# Fitting a nanobody to a bacterial DUF2004 protein

A tryptophan projects from a β-strand of the target, a bacterial DUF2004 domain-containing protein. The site it belongs to mixes nonpolar side chains with several acidic ones, and the binder is a 122-residue nanobody.

Target sequence: MVSNADEIAKREKAARAAIRHAFGTEEDEFGATLFVSHHIDEIDANYWQAHLGSNKPEPVQILDLLELRSHWGDDGDDGIEVFDFTLPDSVTDYVLSVRFDEAGEVEDISMES

Starting nanobody: QLQLVESGGGLVQPGGSLRLSCEASGFTVSSYSIGWYRQAPGKQRELVAFIFSDGFTSYADSVKGRFTISRDNAKNTVYLQMNSLRPEDTAIYYCATGTEGRGPSTGYADYWGKGTPVTVSS

The two are predicted to dock like this:
């Protein structure tokens, strides 16, 4: 029997991999690509210096900073259908949201608020 | 009850302009993220432009520089100004918002208008 915690860990890993794979592709114009470009433009260089040691971060460094904020689904809290990632220290109200289909594959990556 | 009603579509020549309107009722547009989507015959519906509740806007690469999304809170209406129209912009245009104000993903868009057709042809 696969526990809910085991499935959550598996899906978090898959979501992070999907985010990295999608970044920069034409299909990701409203997902990870938008999330990175928006936050480079809006967040103070001091934040990047504090977290990354650079006031001009590379996109992959920003993706590596992402933290899982929550996961949910059609049945509410603790669902496994949607995984919301964001940046540390509540610097943004936006999330990068990864949605899984019924087969357990990543279906969509989008910037949400 | 939540409703979105699109208007402003029509027939226009290439290079022309149209302004689409999306009037909301049953909720306040400034509290929701709202997007314009389009669907050409035989194609999947695609996100064209999006305005987040905080006012940040984003556009599909295919329309950047030609289309402008905006919001008039007093009229509870979201607009799509479409300039320099091309035949490939021909589609039915929909406005939509998601459950609890989420978007721009179509997986989150639960409230859709009926659409307004736009045809760009010489």
């Amino acid at each position: 029997m696969v526990s809910n915690a085991d499935e959550i860990a598996k899906r978090e890993k898959a979501a992070r991999a999907a985010i990295r794979h999608a970044f920069g592709t034409e299909e990701d114009e409203f997902g990870a690509t938008l999330f990175v470009s928006h936050h480079i433009d809006e967040i103070d260089a001091n934040y990047w210096q504090a977290h990354l040691g650079s006031n001009k971060p590379e996109p992959v460094q920003i993706l590596d900073l992402l933290e899982l904020r929550s996961h949910w689904g059609d049945d509410g809290d603790d669902g496994i259908e949607v995984f919301d990632f964001t940046l540390p220290d509540s610097v943004t109200d936006y999330v990068l949201s990864v949605r899984f289909d019924e087969a357990g594959e990543v279906e969509d990556i989008s910037m949400e608020s | 009850q939540l409703q979105l009603v699109e208007s402003g579509g029509g027939l226009v020549q290439p290079g022309g302009s149209l302004r689409l309107s999306c009037e909301a009722s049953g909720f306040t547009v400034s509290s929701y993220s709202i997007g314009w989507y389009r669907q050409a015959p035989g194609k999947q519906r695609e996100l064209v432009a999006f305005i987040f509740s905080d006012g940040f806007t984003s556009y599909a690469d295919s329309v950047k520089g030609r289309f402008t999304i905006s919001r008039d809170n007093a009229k509870n209406t979201v607009y799509l100004q479409m300039n320099s129209l091309r035949p490939e912009d021909t589609a039915i245009y929909y406005c939509a918002t998601g459950t609890e104000g989420r978007g721009p993903s179509t997986g989150y868009a639960d409230y859709w208008g009926k659409g307004t057709p736009v045809t760009v042809s010489s």

Each effect reflects how a predicted interface is rated, so structures and outcomes alike are computed, not measured. Numbering is sequential along each chain and follows no antibody scheme. Every substitution is in the binder and is made on the working design, the best one so far.

## Asp54Met

Asp54, in CDR2, rests against target Tyr94 and hydrogen-bonds to it. With methionine here, would the nanobody be a poorer binder?

Yes, it is predicted to be poorer. Met54 still touches Tyr94 but loses the hydrogen bond, and binder Tyr108 leaves target Glu112. These losses probably outweigh new contacts from binder Phe52 to target Leu34 and from binder Ser53 to target Ser113.

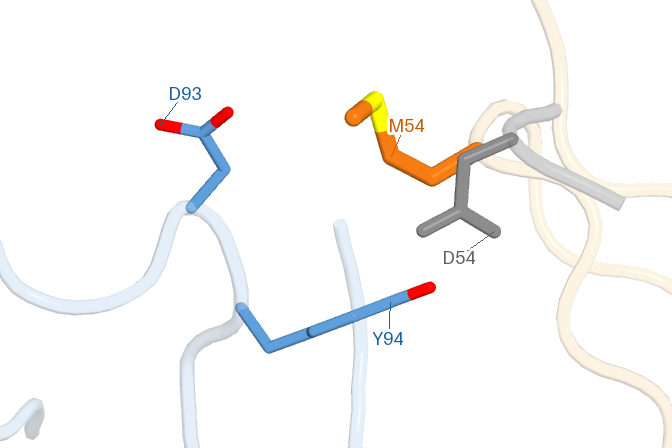
Asp54Met beside target Asp93 and Tyr94, with the old side chain gray, the new one orange and target residues blue. In every panel, a dashed line is a polar contact in that particular model; the text follows the consensus of the predictions, so the two can differ.

## Asp54Glu and Phe56Tyr

This variant lengthens Asp54, the partner of target Tyr94, and adds a hydroxyl to Phe56, which lies against target Leu34, His38 and Met111. Would it bind better or worse than the working design?

Far worse, by prediction. The pose shifts, and Glu54 bonds to target Ser113 in place of Tyr94, while Tyr56 keeps the old ring's partners. Losing Tyr94 may matter, but the two substitutions cannot be judged separately.

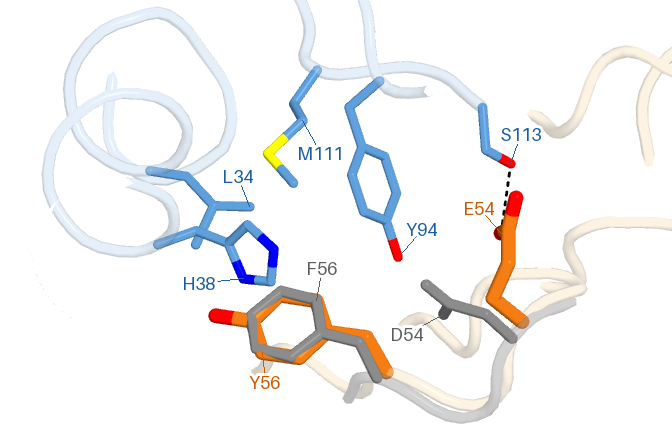
Asp54Glu and Phe56Tyr with target Leu34, His38, Tyr94, Met111 and Ser113.

## Phe56Trp and Tyr108Thr

Phe56 covers target Leu34, His38 and Met111. Binder Tyr108, in CDR3, contacts target Trp72, Val82 and Glu112 and hydrogen-bonds to Ser97. Would this variant bind less well?

Yes, weaker binding is predicted. Trp56 keeps the same neighbours, but Thr108 only grazes target Asp108. The missing ring at 108 is a plausible cause, though the bulkier Trp56 may contribute.

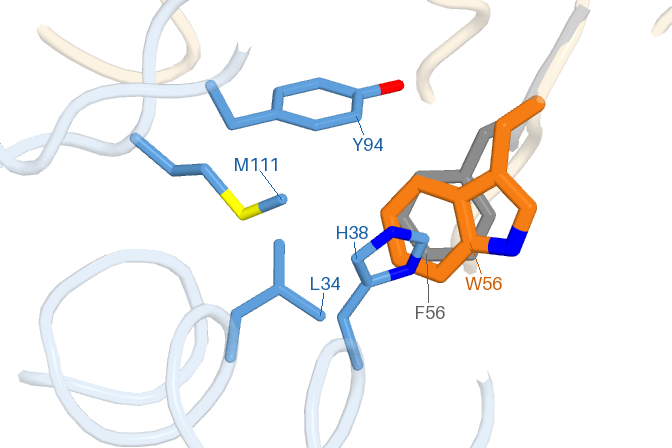
Phe56Trp among target Leu34, His38, Tyr94 and Met111.

## Phe52Ile

Phe52, in CDR2, sits against target Tyr94, Met111 and Glu112. Would isoleucine mature affinity?

No, predicted affinity erodes sharply, and the nanobody can no longer be placed reliably. Isoleucine is also nonpolar, which suggests that the flat shape of the ring matters.

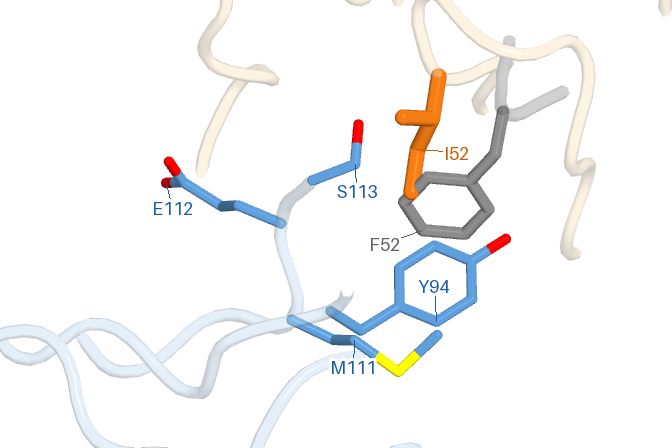
Phe52Ile with target Tyr94, Met111, Glu112 and Ser113.

## Phe56Arg and Gly103Tyr

Phe56 leans on target Leu34, His38 and Met111, while the backbone of Gly103, in CDR3, hydrogen-bonds to target Glu112. Do these substitutions disrupt association?

Yes, modelled association is severely disrupted, and no dependable pose emerges. A charge on a largely nonpolar patch could be responsible, as could a large ring where the loop had no side chain.

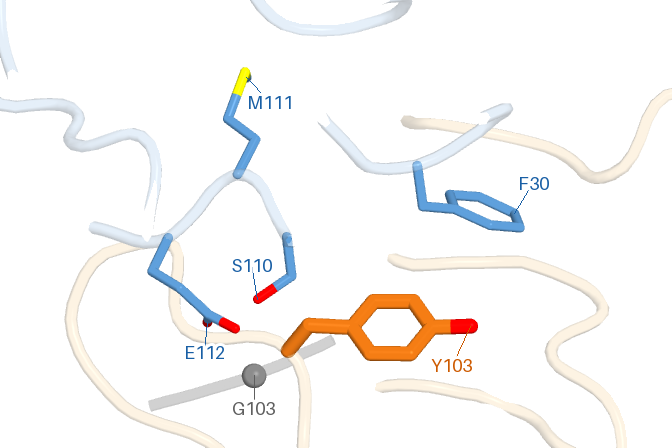
Gly103Tyr laid onto the working design's pose, near target Phe30, Ser110, Met111 and Glu112.

## Pro104Asp

Pro104, in CDR3, only brushes target Met111 and Glu112. Suppose aspartate were present: would the nanobody be a poorer binder?

Yes, according to the prediction. Asp104 hydrogen-bonds to target Ser110, and neighbouring loop residues rearrange their bonds. It also sits close to target Asp108 and Glu112, where repulsion between like charges probably costs more than the new bonds return.

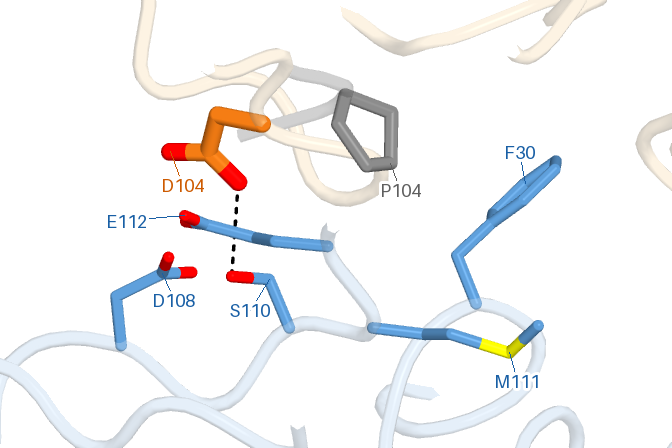
Pro104Asp near target Phe30, Asp108, Ser110, Met111 and Glu112.

## Phe52Arg

Arginine replaces the ring that meets target Tyr94, Met111 and Glu112. Would this variant bind better or worse?

It is predicted to bind far worse, with no trustworthy pose. A flexible, charged chain apparently cannot stand in for the ring, even with an acidic residue nearby.

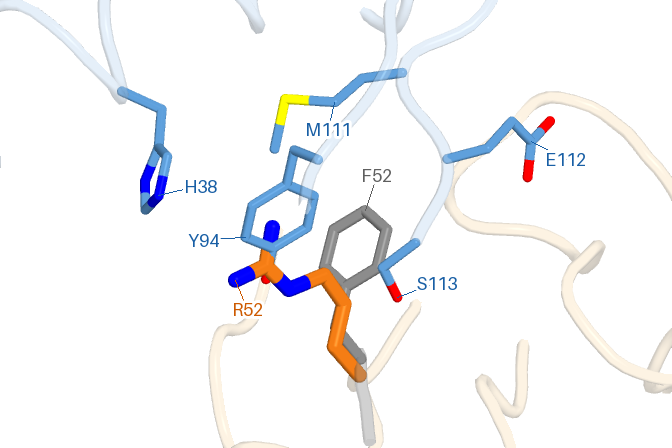
Phe52Arg laid onto the working design's pose, by target His38, Tyr94, Met111 and Glu112.

## Phe56Asp

Here Phe56, the neighbour of target Leu34, His38 and Met111, changes alone. Would the aspartate variant bind less well?

Yes, predicted binding is much weaker, and the nanobody's placement becomes uncertain. Aspartate is probably too short and too polar to cover leucine and methionine.

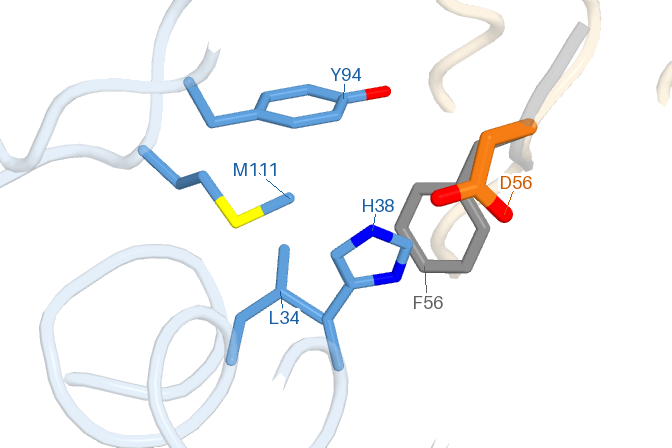
Phe56Asp laid onto the working design's pose, facing target Leu34, His38, Tyr94 and Met111.

## Phe52Leu and Phe56Gln

Both rings touch target Met111, with Phe52 also reaching Tyr94 and Glu112, and Phe56 reaching Leu34 and His38. Would replacing both mature affinity?

No, computed affinity falls steeply, leaving no convincing pose. This fits the earlier losses of either ring, although each substitution's share is unknown.

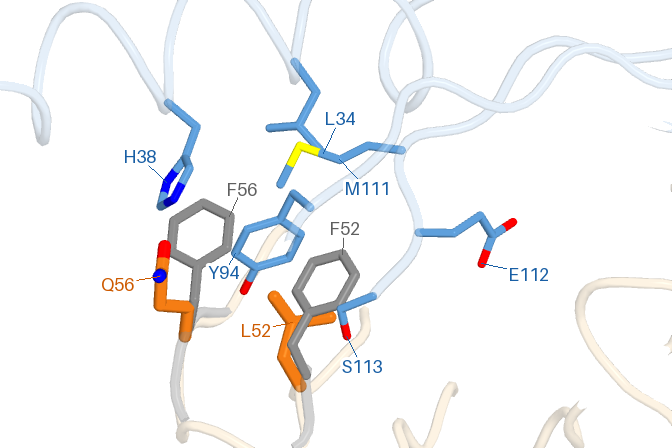
Phe52Leu and Phe56Gln laid onto the working design's pose, with target Leu34, His38, Tyr94 and Met111.

## Gly107Tyr

Binder Gly107, in CDR3, makes only glancing contact with target Arg99. Does tyrosine here disrupt association?

No, predicted association improves. The ring lies against target Arg99, Glu107 and Asp108, with a hydrogen bond to Glu107, and binder Ser105 gains a backbone bond to target Glu112. Tyrosine likely covers surface that glycine leaves bare. Gly107Tyr is the first substitution to enter the working design.

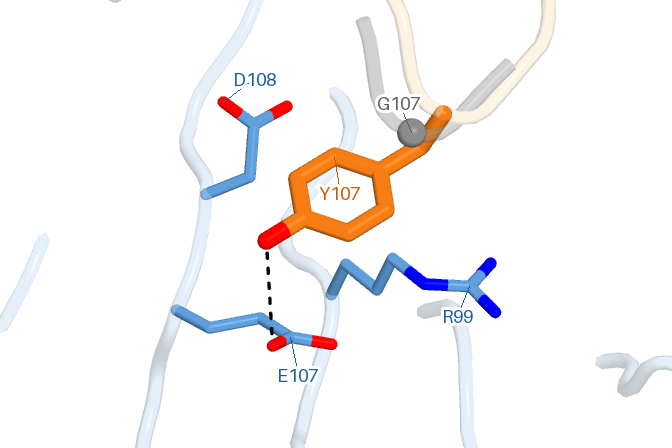
Gly107Tyr with target Arg99, Glu107 and Asp108.

## Gly103Ala and Tyr107Arg

Gly103 bonds through its backbone to target Glu112, and the new Tyr107 covers target Arg99, Glu107 and Asp108. With both replaced, would the nanobody be a poorer binder?

Yes, it is expected to be poorer. Ala103 touches Glu112 without the hydrogen bond, and Arg107 scarcely reaches target Glu107 and Asp108. Binder Arg102 also loses its salt bridge to target Asp84. Either substitution, or both, may unsettle the loop.

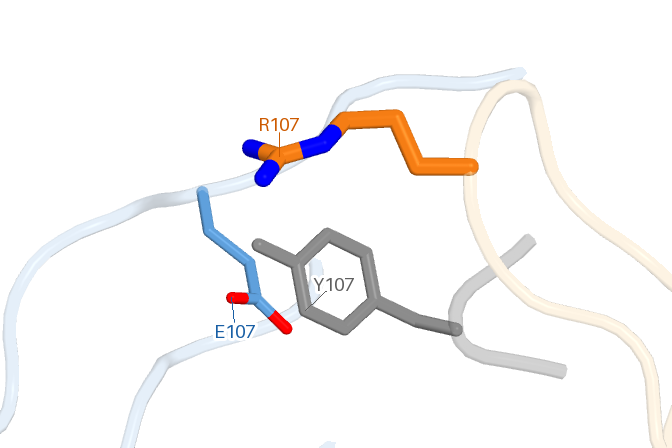
Tyr107Arg near target Glu107, with the old binder laid onto the new pose.

## Ser105His

Ser105 hydrogen-bonds to target Asp108 and makes a backbone bond to target Glu112. Would the histidine variant bind better or worse?

Worse, as modelled. His105 keeps the bond to Asp108 and presses against it and target Ser110, but the bond to Glu112 disappears. A small side chain may let the backbone sit closer to the target strand.

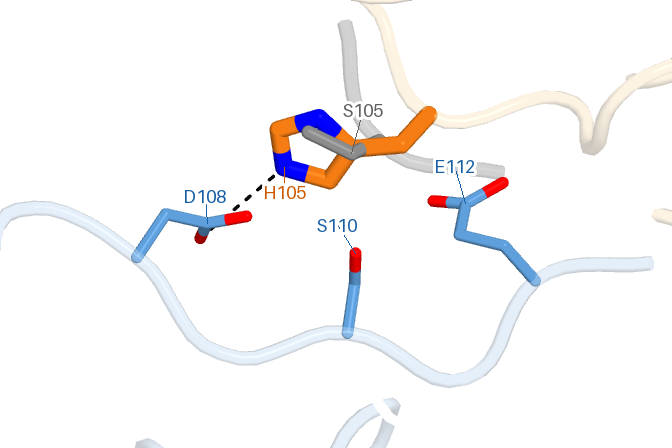
Ser105His beside target Asp108, Ser110 and Glu112.

## Arg102Glu

Arg102 forms a salt bridge with target Asp84, bonds to Ser97 and lies along Trp72 and Glu112, though the target's like-charged Arg69 is close. Would the glutamate variant bind less well?

Yes, far less well in the prediction, which yields no reliable pose. Reversing the charge probably turns attraction to Asp84 into repulsion.

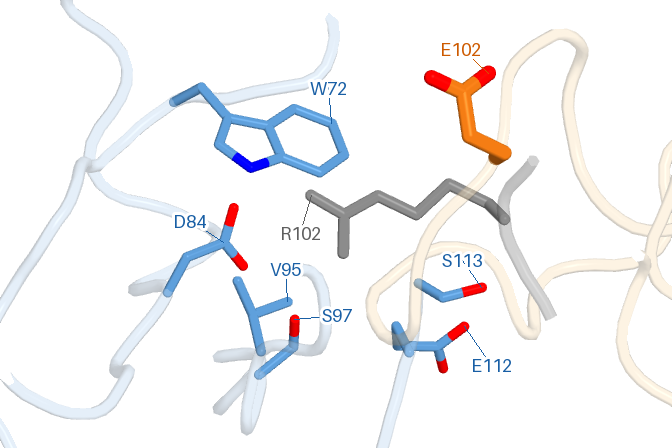
Arg102Glu laid onto the working design's pose, among target Trp72, Asp84, Ser97 and Glu112.

## Tyr108Phe

In the working design, binder Tyr108 rests on target Trp72, Val82 and Glu112. Would removing its hydroxyl mature affinity?

No, predicted affinity stays about level, and tyrosine is kept. Phe108 holds only Trp72, while binder Tyr107 trades target Glu107 and Asp108 for Val82 and a hydrogen bond to Asp74. The gains and losses seem to balance.

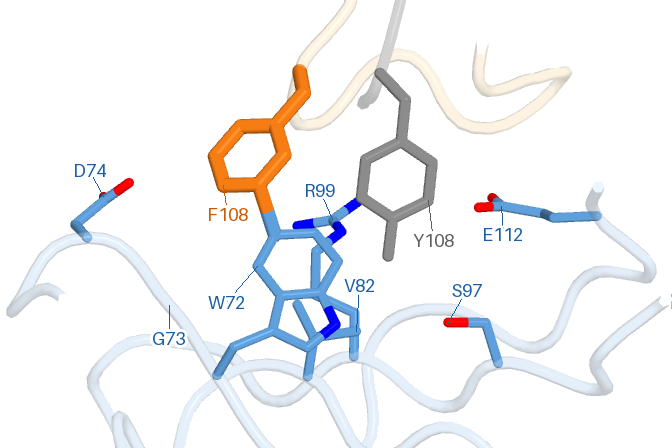
Tyr108Phe with target Trp72, Asp74, Val82, Ser97 and Glu112.

## Thr106Glu

Thr106, in CDR3, has no lasting contact with the target. Does glutamate here disrupt association?

No, modelled association is promoted, and Thr106Glu joins the working design. Glu106 has no consistent partner either, so the contacts do not explain the gain.

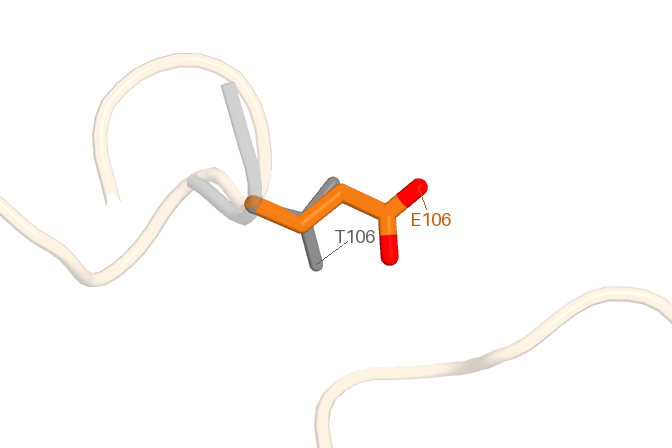
Thr106Glu, with no target residue near enough to be drawn.

## Phe52Tyr

Phe52 now lies against target Tyr94 and Met111. Suppose it carried a hydroxyl: would the nanobody be a poorer binder?

Yes, it is predicted to be much poorer, with no well-defined pose. The site may have neither room nor a bonding partner for the hydroxyl, so an aromatic ring alone appears insufficient.

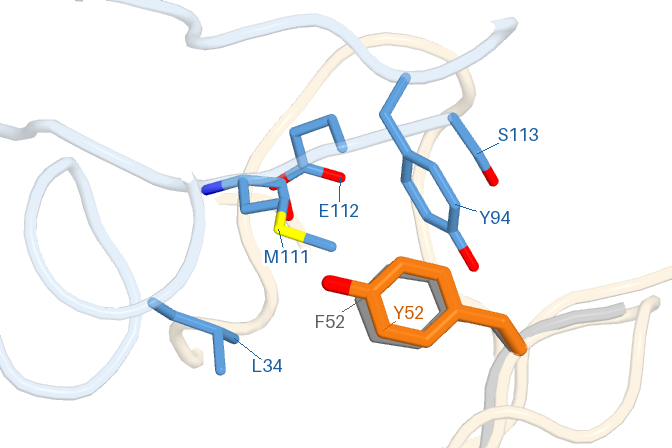
Phe52Tyr laid onto the working design's pose, near target Leu34, Tyr94, Met111 and Ser113.

## Pro104Val and Ala109Val

Pro104 now rests against target Glu112, while Ala109, also in CDR3, has no regular target partner. Would this variant bind better or worse than the working design?

Better, by prediction, and both substitutions are kept. Val104 nestles among target Phe30, Ser110, Met111 and Glu112 and makes a backbone hydrogen bond to Glu112. Unlike proline, valine has a backbone NH to donate. Val109 makes no persistent contact, so position 104 offers the more visible explanation, but no variant separates the two.

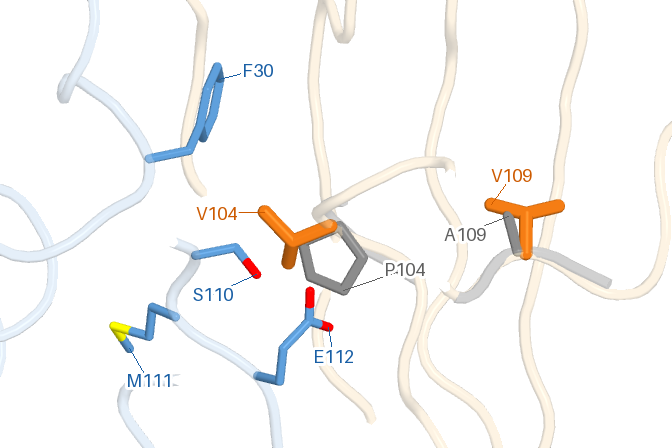
Pro104Val and Ala109Val with target Phe30, Ser110, Met111 and Glu112.

## What this target wants from a binder

The best design overall carries Pro104Val, Thr106Glu, Gly107Tyr and Ala109Val. It is predicted to bind far better than the starting nanobody, and its interface is modelled with confidence.

Final nanobody: QLQLVESGGGLVQPGGSLRLSCEASGFTVSSYSIGWYRQAPGKQRELVAFIFSDGFTSYADSVKGRFTISRDNAKNTVYLQMNSLRPEDTAIYYCATGTEGRGVSEYYVDYWGKGTPVTVSS

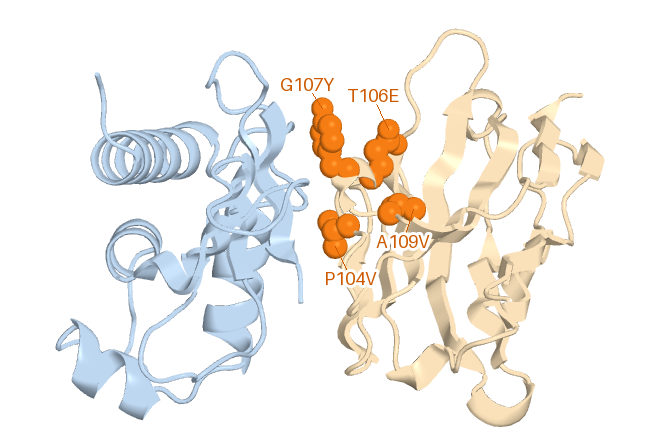
The whole final complex, with the target pale blue, the binder pale orange and side chains that differ from the start as orange spheres.

In CDR2, the predictions favor phenylalanine at 52 against target Tyr94, Asp54 hydrogen-bonded to that same tyrosine, and phenylalanine at 56 over target Leu34, His38 and Met111. Other rings at 56 appear only in double variants, so their own effect is unresolved. Binder Leu47, Ser58 and Ala60 meet target Phe30 but remain untested.

In CDR3, they favor arginine at 102 for target Asp84, tyrosine at 107 beside target Arg99, and tyrosine or phenylalanine at 108 on target Trp72. Between these, the compact run of Gly103, Val104 and Ser105 makes backbone bonds to target Glu112. Glutamate at 106 is favored for reasons unseen, and the valines at 104 and 109 are supported only as a pair.

The predictions argue against replacing binder Phe52, even with tyrosine, and against acidic residues at 56, 102 or 104. They also disfavor the variants that add bulk at the cost of a hydrogen bond to target Tyr94 or Glu112.